A tryptophan on a helix of bacterial peptide deformylase presents its broad indole ring at the site examined here, among short strands and many acidic side chains. The binder is a nanobody, and both chains are numbered sequentially, without an antibody numbering scheme. All structures and effects on binding are computed estimates that have not been tested experimentally.

Target: MANLPIIQPDNPILRKRAHKVTSFDAKFQKLIDDMVETLEKAPGVGLAAPQVAVSLRVFIARLPDDEQSKQEYGENAGVLFVFANPEFVKTSKSMVEGVEGCLSIPGWVGTVDRHEEVVIRGQDRHGKPIKMKAKGWLARVFQHEADHLDGRLYIDIAKDVWQPDDEEDQPADEMNAEKRPE

Starting nanobody: QVQLQESGGGLVQAGGSLRLSCAASGRTSRTVAMGWFRQAPGKEREFVATIISGIGRTYYTDSVKGRFTISRDNAKNTVYLQMNSLKPDDTAVYYCAASSLFLGPVTSAGQYNYWGQGTQVTVSS

Folding the sequences together gives this model.
Amino acid sequence: MANLPIIQPDNPILRKRAHKVTSFDAKFQKLIDDMVETLEKAPGVGLAAPQVAVSLRVFIARLPDDEQSKQEYGENAGVLFVFANPEFVKTSKSMVEGVEGCLSIPGWVGTVDRHEEVVIRGQDRHGKPIKMKAKGWLARVFQHEADHLDGRLYIDIAKDVWQPDDEEDQPADEMNAEKRPE
Amino acid sequence: QVQLQESGGGLVQAGGSLRLSCAASGRTSRTVAMGWFRQAPGKEREFVATIISGIGRTYYTDSVKGRFTISRDNAKNTVYLQMNSLKPDDTAVYYCAASSLFLGPVTSAGQYNYWGQGTQVTVSS
Repeated sequence: MANLPIIQPDNPILRKRAHKVTSFDAKFQKLIDDMVETLEKAPGVGLAAPQVAVSLRVFIARLPDDEQSKQEYGENAGVLFVFANPEFVKTSKSMVEGVEGCLSIPGWVGTVDRHEEVVIRGQDRHGKPIKMKAKGWLARVFQHEADHLDGRLYIDIAKDVWQPDDEEDQPADEMNAEKRPE
Repeated sequence: QVQLQESGGGLVQAGGSLRLSCAASGRTSRTVAMGWFRQAPGKEREFVATIISGIGRTYYTDSVKGRFTISRDNAKNTVYLQMNSLKPDDTAVYYCAASSLFLGPVTSAGQYNYWGQGTQVTVSS
């Protein structure tokens, strides 16, 4: 298993529509394992294949499994979700504002409205059909990660975008607090 | 890792004031938000207030708006909760929390991956 490089928006892969996953073979399983390792070593809860320079329609997500998370998300806390070829088949009218960041836009965050609830459909890592309802933070993560598959970034729809105050742990390619990333 | 240490709790008469402090140490450079939650006996932990790193945007639960003020001293990596016009219903253990996660609403406990030990606030009638 390998820690994959996470690309930034100057790489055109992040702005393209990713290709449908048609083969769930050993190479695809290795990609998922590598993405999981990459996510575990990064400060995030989701990762899409385009972010690791692979133009395939797949993302992963894993919520924290601490006691507060278990209380809020129950059996979904700490679970690895894998969605290949995802589609949103329902979205709620209600929207929730939240603060988002992206592993591909290091050092920046923004305020984004997302549907509070979604019904998502797709395939698991072995190609088996899956469908689930997600609410709250999980629904937000699914919407954020699915946008990557269509070349969309949260900064496209954020109301505000800024850099946190502390610069010491920021990625090597830091951005101005007054300059919105592309 | 981020460590959080609360202080400033205690016993106060209804209508009184308290100021809670939360000192953060460790790898604080990736903290997106810091805030306060509270848990009364027999109740679930509930959101109180949070402040977003950088622009200093604040969020409050409705029951404390106009009475509580969250602020941050960046030089000391310390977040404060000034609690005025305290009511018996404010009696709870108050927890400081910090988030280094990039996704999720800052009013959700699941957004916060670092927690302090809590400080007791008791408001007598």

At the start, binder F102, L103 and P105 in CDR3 lie around target G101, V141 and the tryptophan, W137. In CDR2, binder I52 and I55 meet target W162, while binder R57 pairs with target E97 and D160. Each variant is compared with the baseline, the best design up to that point.

## Variant 1: positions 102 and 111

The predicted affinity class for F102→R with Q111→T is improved. In CDR3, F102 lies against target P43 and the G101–L103 stretch. In a shifted pose, R102 instead meets target P64 and W137 and forms a salt bridge with D66. Binder position 111 goes from no stable contact to grazing W137. A cation plausibly suits this acidic site, although the two mutations are not separated. Both enter the baseline.

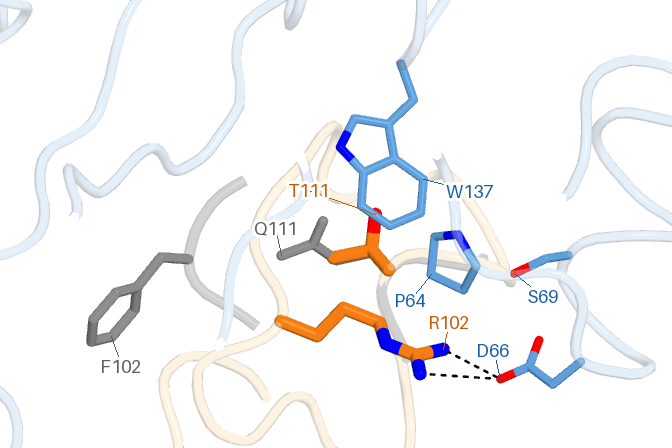
F102→R and Q111→T near target P64, D66 and W137, with the old binder overlaid on the new pose, old side chains in gray, new ones in orange and target residues in blue. Here and below, any dashes link polar atoms that lie close in one sampled model; the text counts only contacts that most of the models share.

## Variant 2: positions 52 and 110

For the I52→L, G110→A variant, predicted binding improves. In CDR2, L52 keeps the isoleucine's contact with target W162 and adds V99. In CDR3, G110 only skims target S69, E72 and W137, whereas A110 rests against S69, Y73 and W137 and hydrogen-bonds to E72 through its backbone. Both changes appear to fit nonpolar groups more closely to the surface, and both are retained.

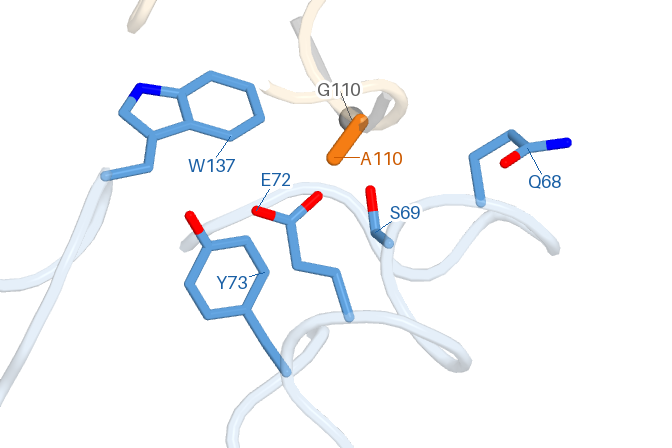
G110→A beside target S69, E72, Y73 and W137.

## Variant 3: positions 29, 30 and 108

Consider S29→K, R30→N and S108→R, which together tend to worsen modeled binding. The two CDR1 positions remain at the fringe of the acidic patch around target D165. In CDR3, R108 replaces the serine's hydrogen bond to target E72 with a salt bridge. However, the pose shifts, and binder R102 loses target P64, D66 and W137, which may outweigh the new charge pair. The baseline stands.

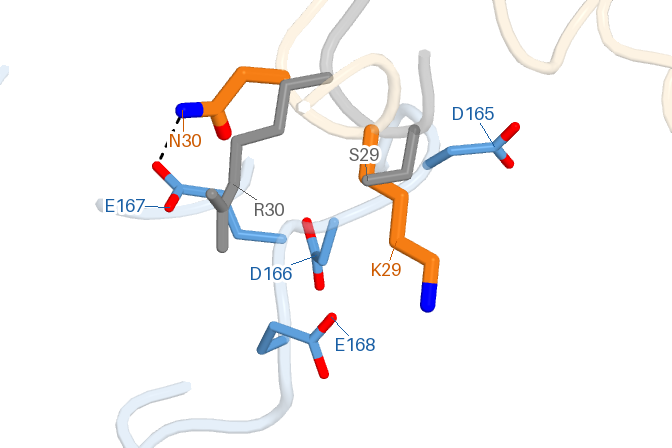
S29→K and R30→N near target D165, D166, E167 and E168.

## Variant 4: positions 27, 103 and 110

For R27→Y, L103→V and A110→M, the computed call is no appreciable difference. CDR1 position 27 has no stable contact with either side chain. The shorter V103 keeps target E100 and a backbone hydrogen bond to W137 but gives up V99, G101 and V109. M110 reaches further than alanine, adding target P64 and Q68, but lacks the backbone bond to E72. Gains and losses may cancel in the shifted pose, and none of the mutations is kept.

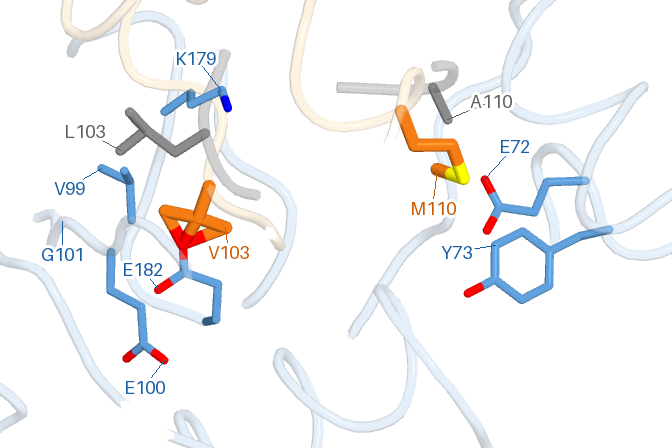
A110→M and L103→V with target E72, Y73, V99, E100 and G101.

## Variant 5: positions 29 and 102

The predicted affinity class for S29→N with R102→V is severely compromised. N29, like the serine, is peripheral. V102 touches only target G101, forfeiting the arginine's salt bridge to D66 and its contacts with P64 and W137. Loss of reach and charge at this position is the likelier cause, though it is not isolated. The baseline is unchanged.

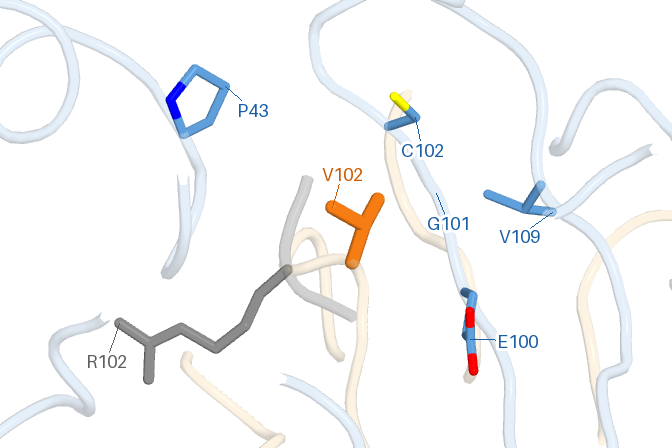
R102→V near target E100, G101, C102 and V109, with the old binder overlaid on the new pose.

## Variant 6: positions 30, 103 and 111

With R30→G, L103→M and T111→S, binding is expected to improve. L103 lies along target V99, E100, G101 and V109. M103 keeps E100 and the backbone bond to W137 while reaching V45, R140, V141 and H144, suggesting that a flexible, unbranched side chain suits this pocket. Binder G30 and S111 make little or no contact.

Nearby, binder R102 trades target P64, D66 and W137 for V109 and a backbone hydrogen bond with G101. Binder V106 gains a backbone bond with target E97. All three mutations carry forward.

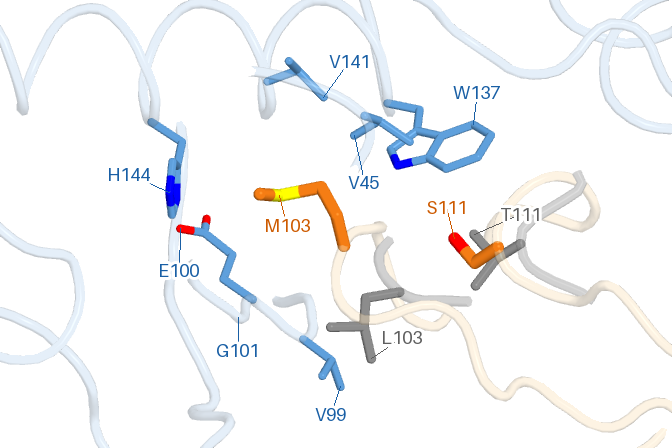
L103→M and T111→S, with target V45, E100, W137, V141 and H144.

## Variant 7: positions 52 and 55

Consider L52→R and I55→T, a CDR2 pair that tends to strengthen predicted binding. R52 preserves the leucine's contacts with target V99 and W162, and adds a salt bridge to E97 and a hydrogen bond to target T111. T55 stays against target D160 and W162, as isoleucine does, and also hydrogen-bonds to D160. Each side chain thus keeps its packing while supplying a polar partner for a carboxylate, a plausible source of the gain. This variant becomes the baseline.

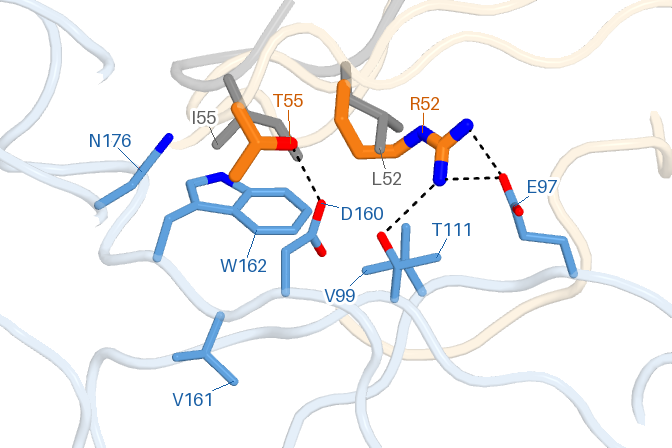
L52→R and I55→T against target E97, V99, T111, D160 and W162.

## Variant 8: positions 29 and 112

For S29→E with Y112→L, the modeled call is much worse. In the baseline, S29 grazes target D165 and E168, and Y112 in CDR3 grazes Q68. The variant yields no reliable binding geometry, so its contacts cannot be read. Glutamate may be repelled by the acidic patch, or the tyrosine may support the CDR3 fold. Neither mutation is adopted.

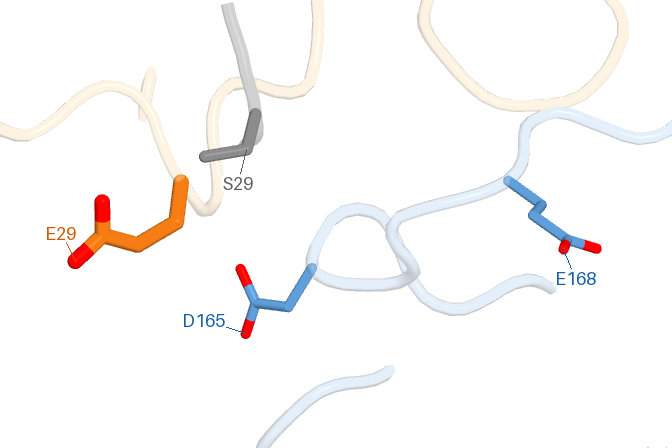
S29→E near target D165 and E168.

## Variant 9: positions 52 and 103

The computed affinity class for R52→L with M103→L, which restores both earlier leucines, is strongly compromised. L52 retains target V99 and W162 but loses the polar bonds to E97 and T111. L103 withdraws from target V45, R140, V141 and H144 toward V99 and V109. Binder T55 also loses its bond to target D160. The result supports R52 and M103 as a pair without apportioning credit, and both stay.

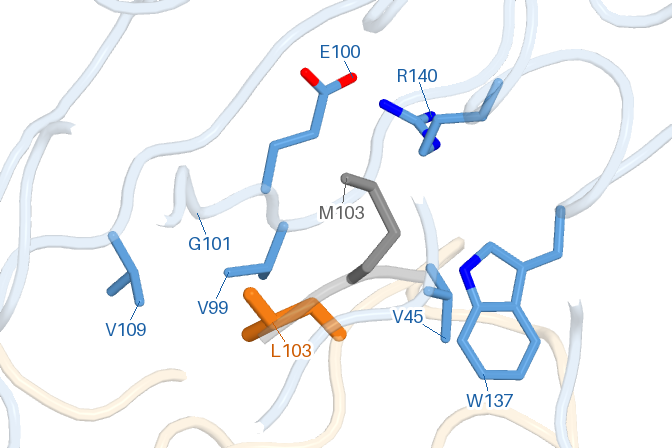
M103→L among target V45, V99, E100, V109, W137 and R140.

## Variant 10: positions 31 and 57

For the T31→K, R57→Q variant, predicted binding deteriorates sharply. CDR1 position 31 only brushes target P164 in either form. In CDR2, R57 lies against target T111, forms a salt bridge with D160 and hydrogen-bonds to the K159 backbone, despite that lysine's like charge. The shorter, neutral Q57 holds none of these contacts. Binder R52 switches from target E97 to D160, and binder T55 leaves D160. The arginine seems to organize this polar network, and the baseline is retained.

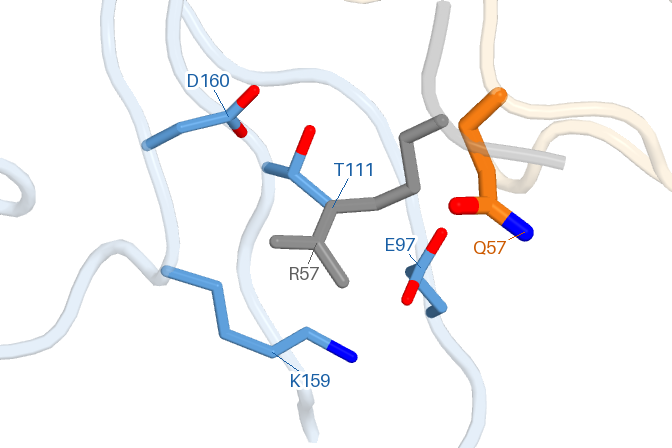
R57→Q near target E97, T111, K159 and D160.

## Variant 11: positions 54 and 104

Consider G54→N and G104→T, which are expected to weaken binding greatly. In the baseline, G54 in CDR2 skims target W162 and A172, while G104 in CDR3 forms a backbone hydrogen bond with V99. The variant cannot be placed on the target with confidence. A branched side chain at 104 could crowd this close approach, or either loop may need the flexibility of glycine. Both glycines remain.

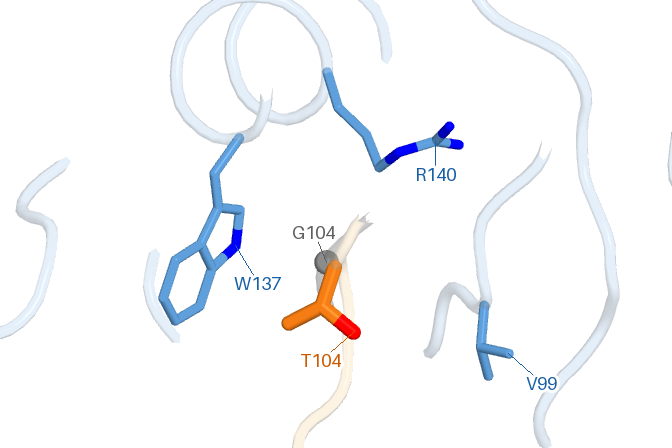
G104→T near target V99, W137 and R140.

## Variant 12: positions 57 and 105

For R57→K with P105→K, the predicted call is far worse. No dependable pose emerges, so any explanation rests on the old contacts. K57 keeps the charge but lacks the guanidinium group with which arginine can engage both target D160 and the K159 backbone. K105 removes a rigid CDR3 ring that sits against target G136 and W137. Either loss could matter, and the baseline holds.

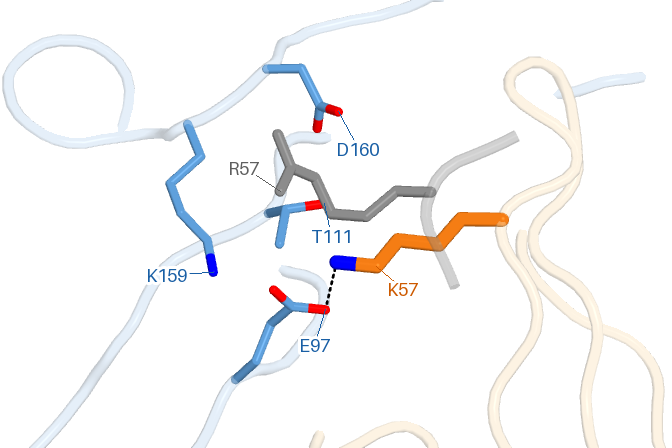
R57→K near target E97, T111, K159 and D160.

## Variant 13: positions 54 and 102

The modeled affinity class for G54→T with R102→Y is heavily compromised. Baseline R102 now forms a salt bridge with target D165, alongside its V109 contact and backbone bond to G101. Tyrosine cannot supply that charge, and T54 adds bulk near target W162. The variant's placement is too uncertain to distinguish these effects, and it is set aside.

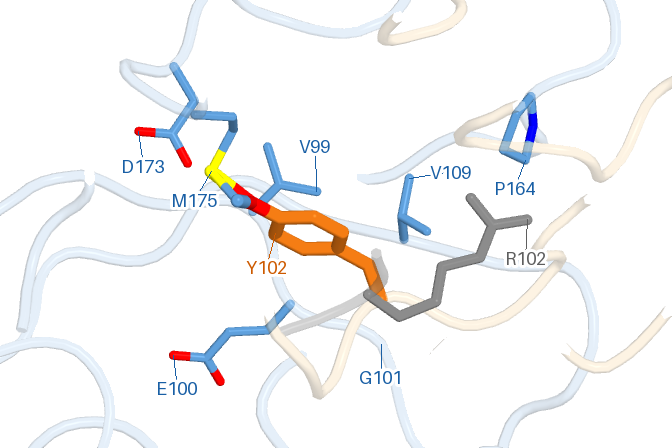
R102→Y near target G101, V109 and P164.

## Variant 14: positions 55, 102 and 104

With T55→L, R102→Y and G104→A, binding is predicted to fall steeply. L55 still touches target D160 but loses the hydrogen bond to it and the contact with W162. Y102 rests against target G101 and V109 without the arginine's backbone bond or salt bridge. A104 keeps its backbone bond to target V99 and adds contact with W137, so a methyl group can be accommodated locally. The lost polar bonds offer the more likely explanation. The baseline is kept.

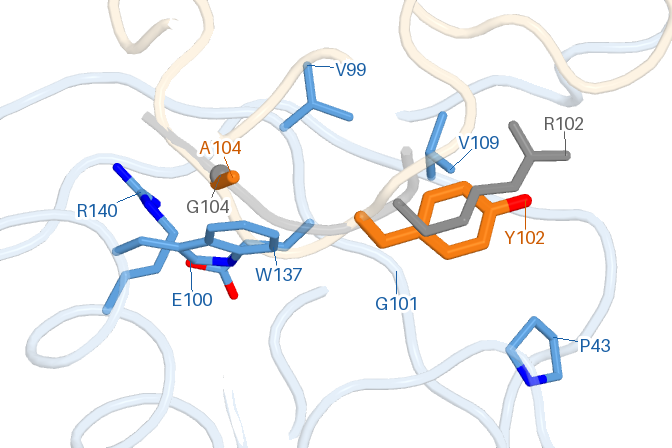
R102→Y and G104→A with target V99, G101, V109 and W137.

## Variant 15: positions 106 and 112

Consider V106→L and Y112→F, which tend to worsen computed binding considerably. In CDR3, V106 lies along target E97 and G98, with a backbone hydrogen bond to E97. L106 touches V99 instead, and F112 loses the tyrosine's faint contact with target Q68. In CDR2, R52 leaves target E97 for D160. The β-branched valine may better maintain the extended backbone that pairs with the target strand. Neither change carries forward.

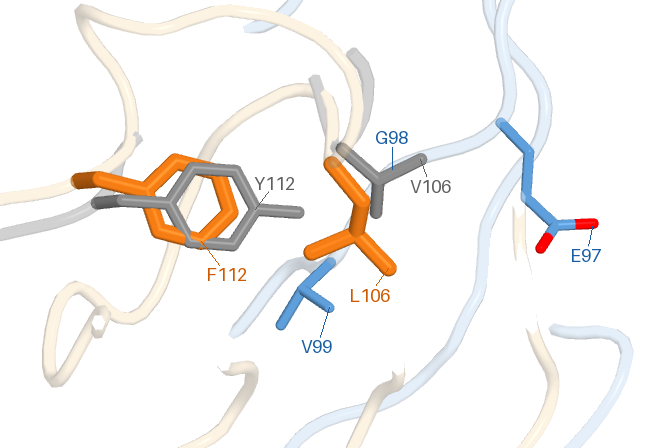
V106→L and Y112→F, with target E97, G98 and V99.

## Variant 16: positions 108 and 111

For S108→T with S111→H, the modeled call is much worse. T108 touches target E72 without the serine's hydrogen bond, and binder H111 grazes target W137, where serine has no stable contact. Binder T55, in CDR2, also loses target D160 and W162. These small CDR3 changes do not fully explain so large a drop. The baseline stands.

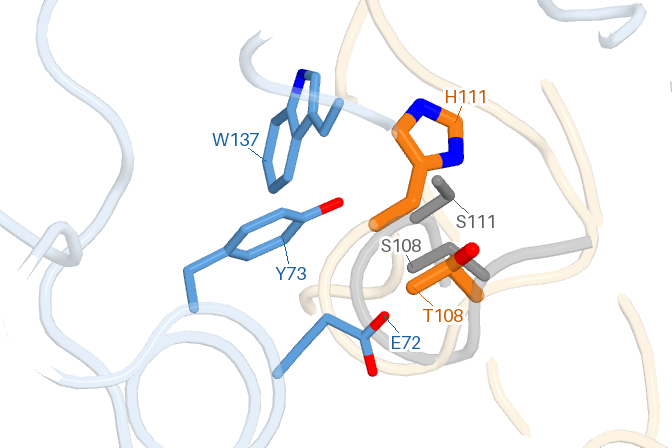
S108→T and S111→H near target E72, Y73 and W137.

## Final design and site preferences

The best design is variant 7, which has a confidently modeled interface and is predicted to bind far better than the start. Relative to the starting nanobody, it carries R30→G, I52→R, I55→T, F102→R, L103→M, G110→A and Q111→S.

Final nanobody: QVQLQESGGGLVQAGGSLRLSCAASGRTSGTVAMGWFRQAPGKEREFVATIRSGTGRTYYTDSVKGRFTISRDNAKNTVYLQMNSLKPDDTAVYYCAASSLRMGPVTSAASYNYWGQGTQVTVSS

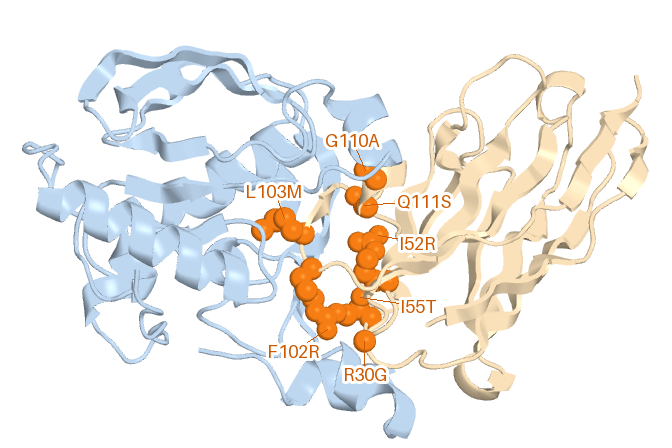
The whole final complex, with the target in pale blue, the binder in pale orange and side chains that differ from the start as orange spheres.

The predictions favor an interface carried by CDR3 and CDR2, although every variant combines mutations and individual preferences are therefore inferred. In CDR3, binder R102, G104 and V106 form backbone hydrogen bonds along target G101, V99 and E97. Position 102 favors a long cation that reaches an aspartate, and 103 a flexible hydrophobe that extends to target V141 and H144. Compact binder P105 and A110 sit against target W137, and serine at 108 supplies a hydrogen bond to target E72.

In CDR2, the predictions favor side chains that combine packing with polar bonding: arginines at 52 and 57 for target E97 and D160, and threonine at 55 for D160 and W162. They disfavor variants that replace these arginines, put valine or tyrosine at 102, enlarge the glycines at 54 and 104, or alter P105, V106, S108 or Y112. Added charge alone does not ensure better modeled binding, and the tested changes at the CDR1 fringe create no firm contacts.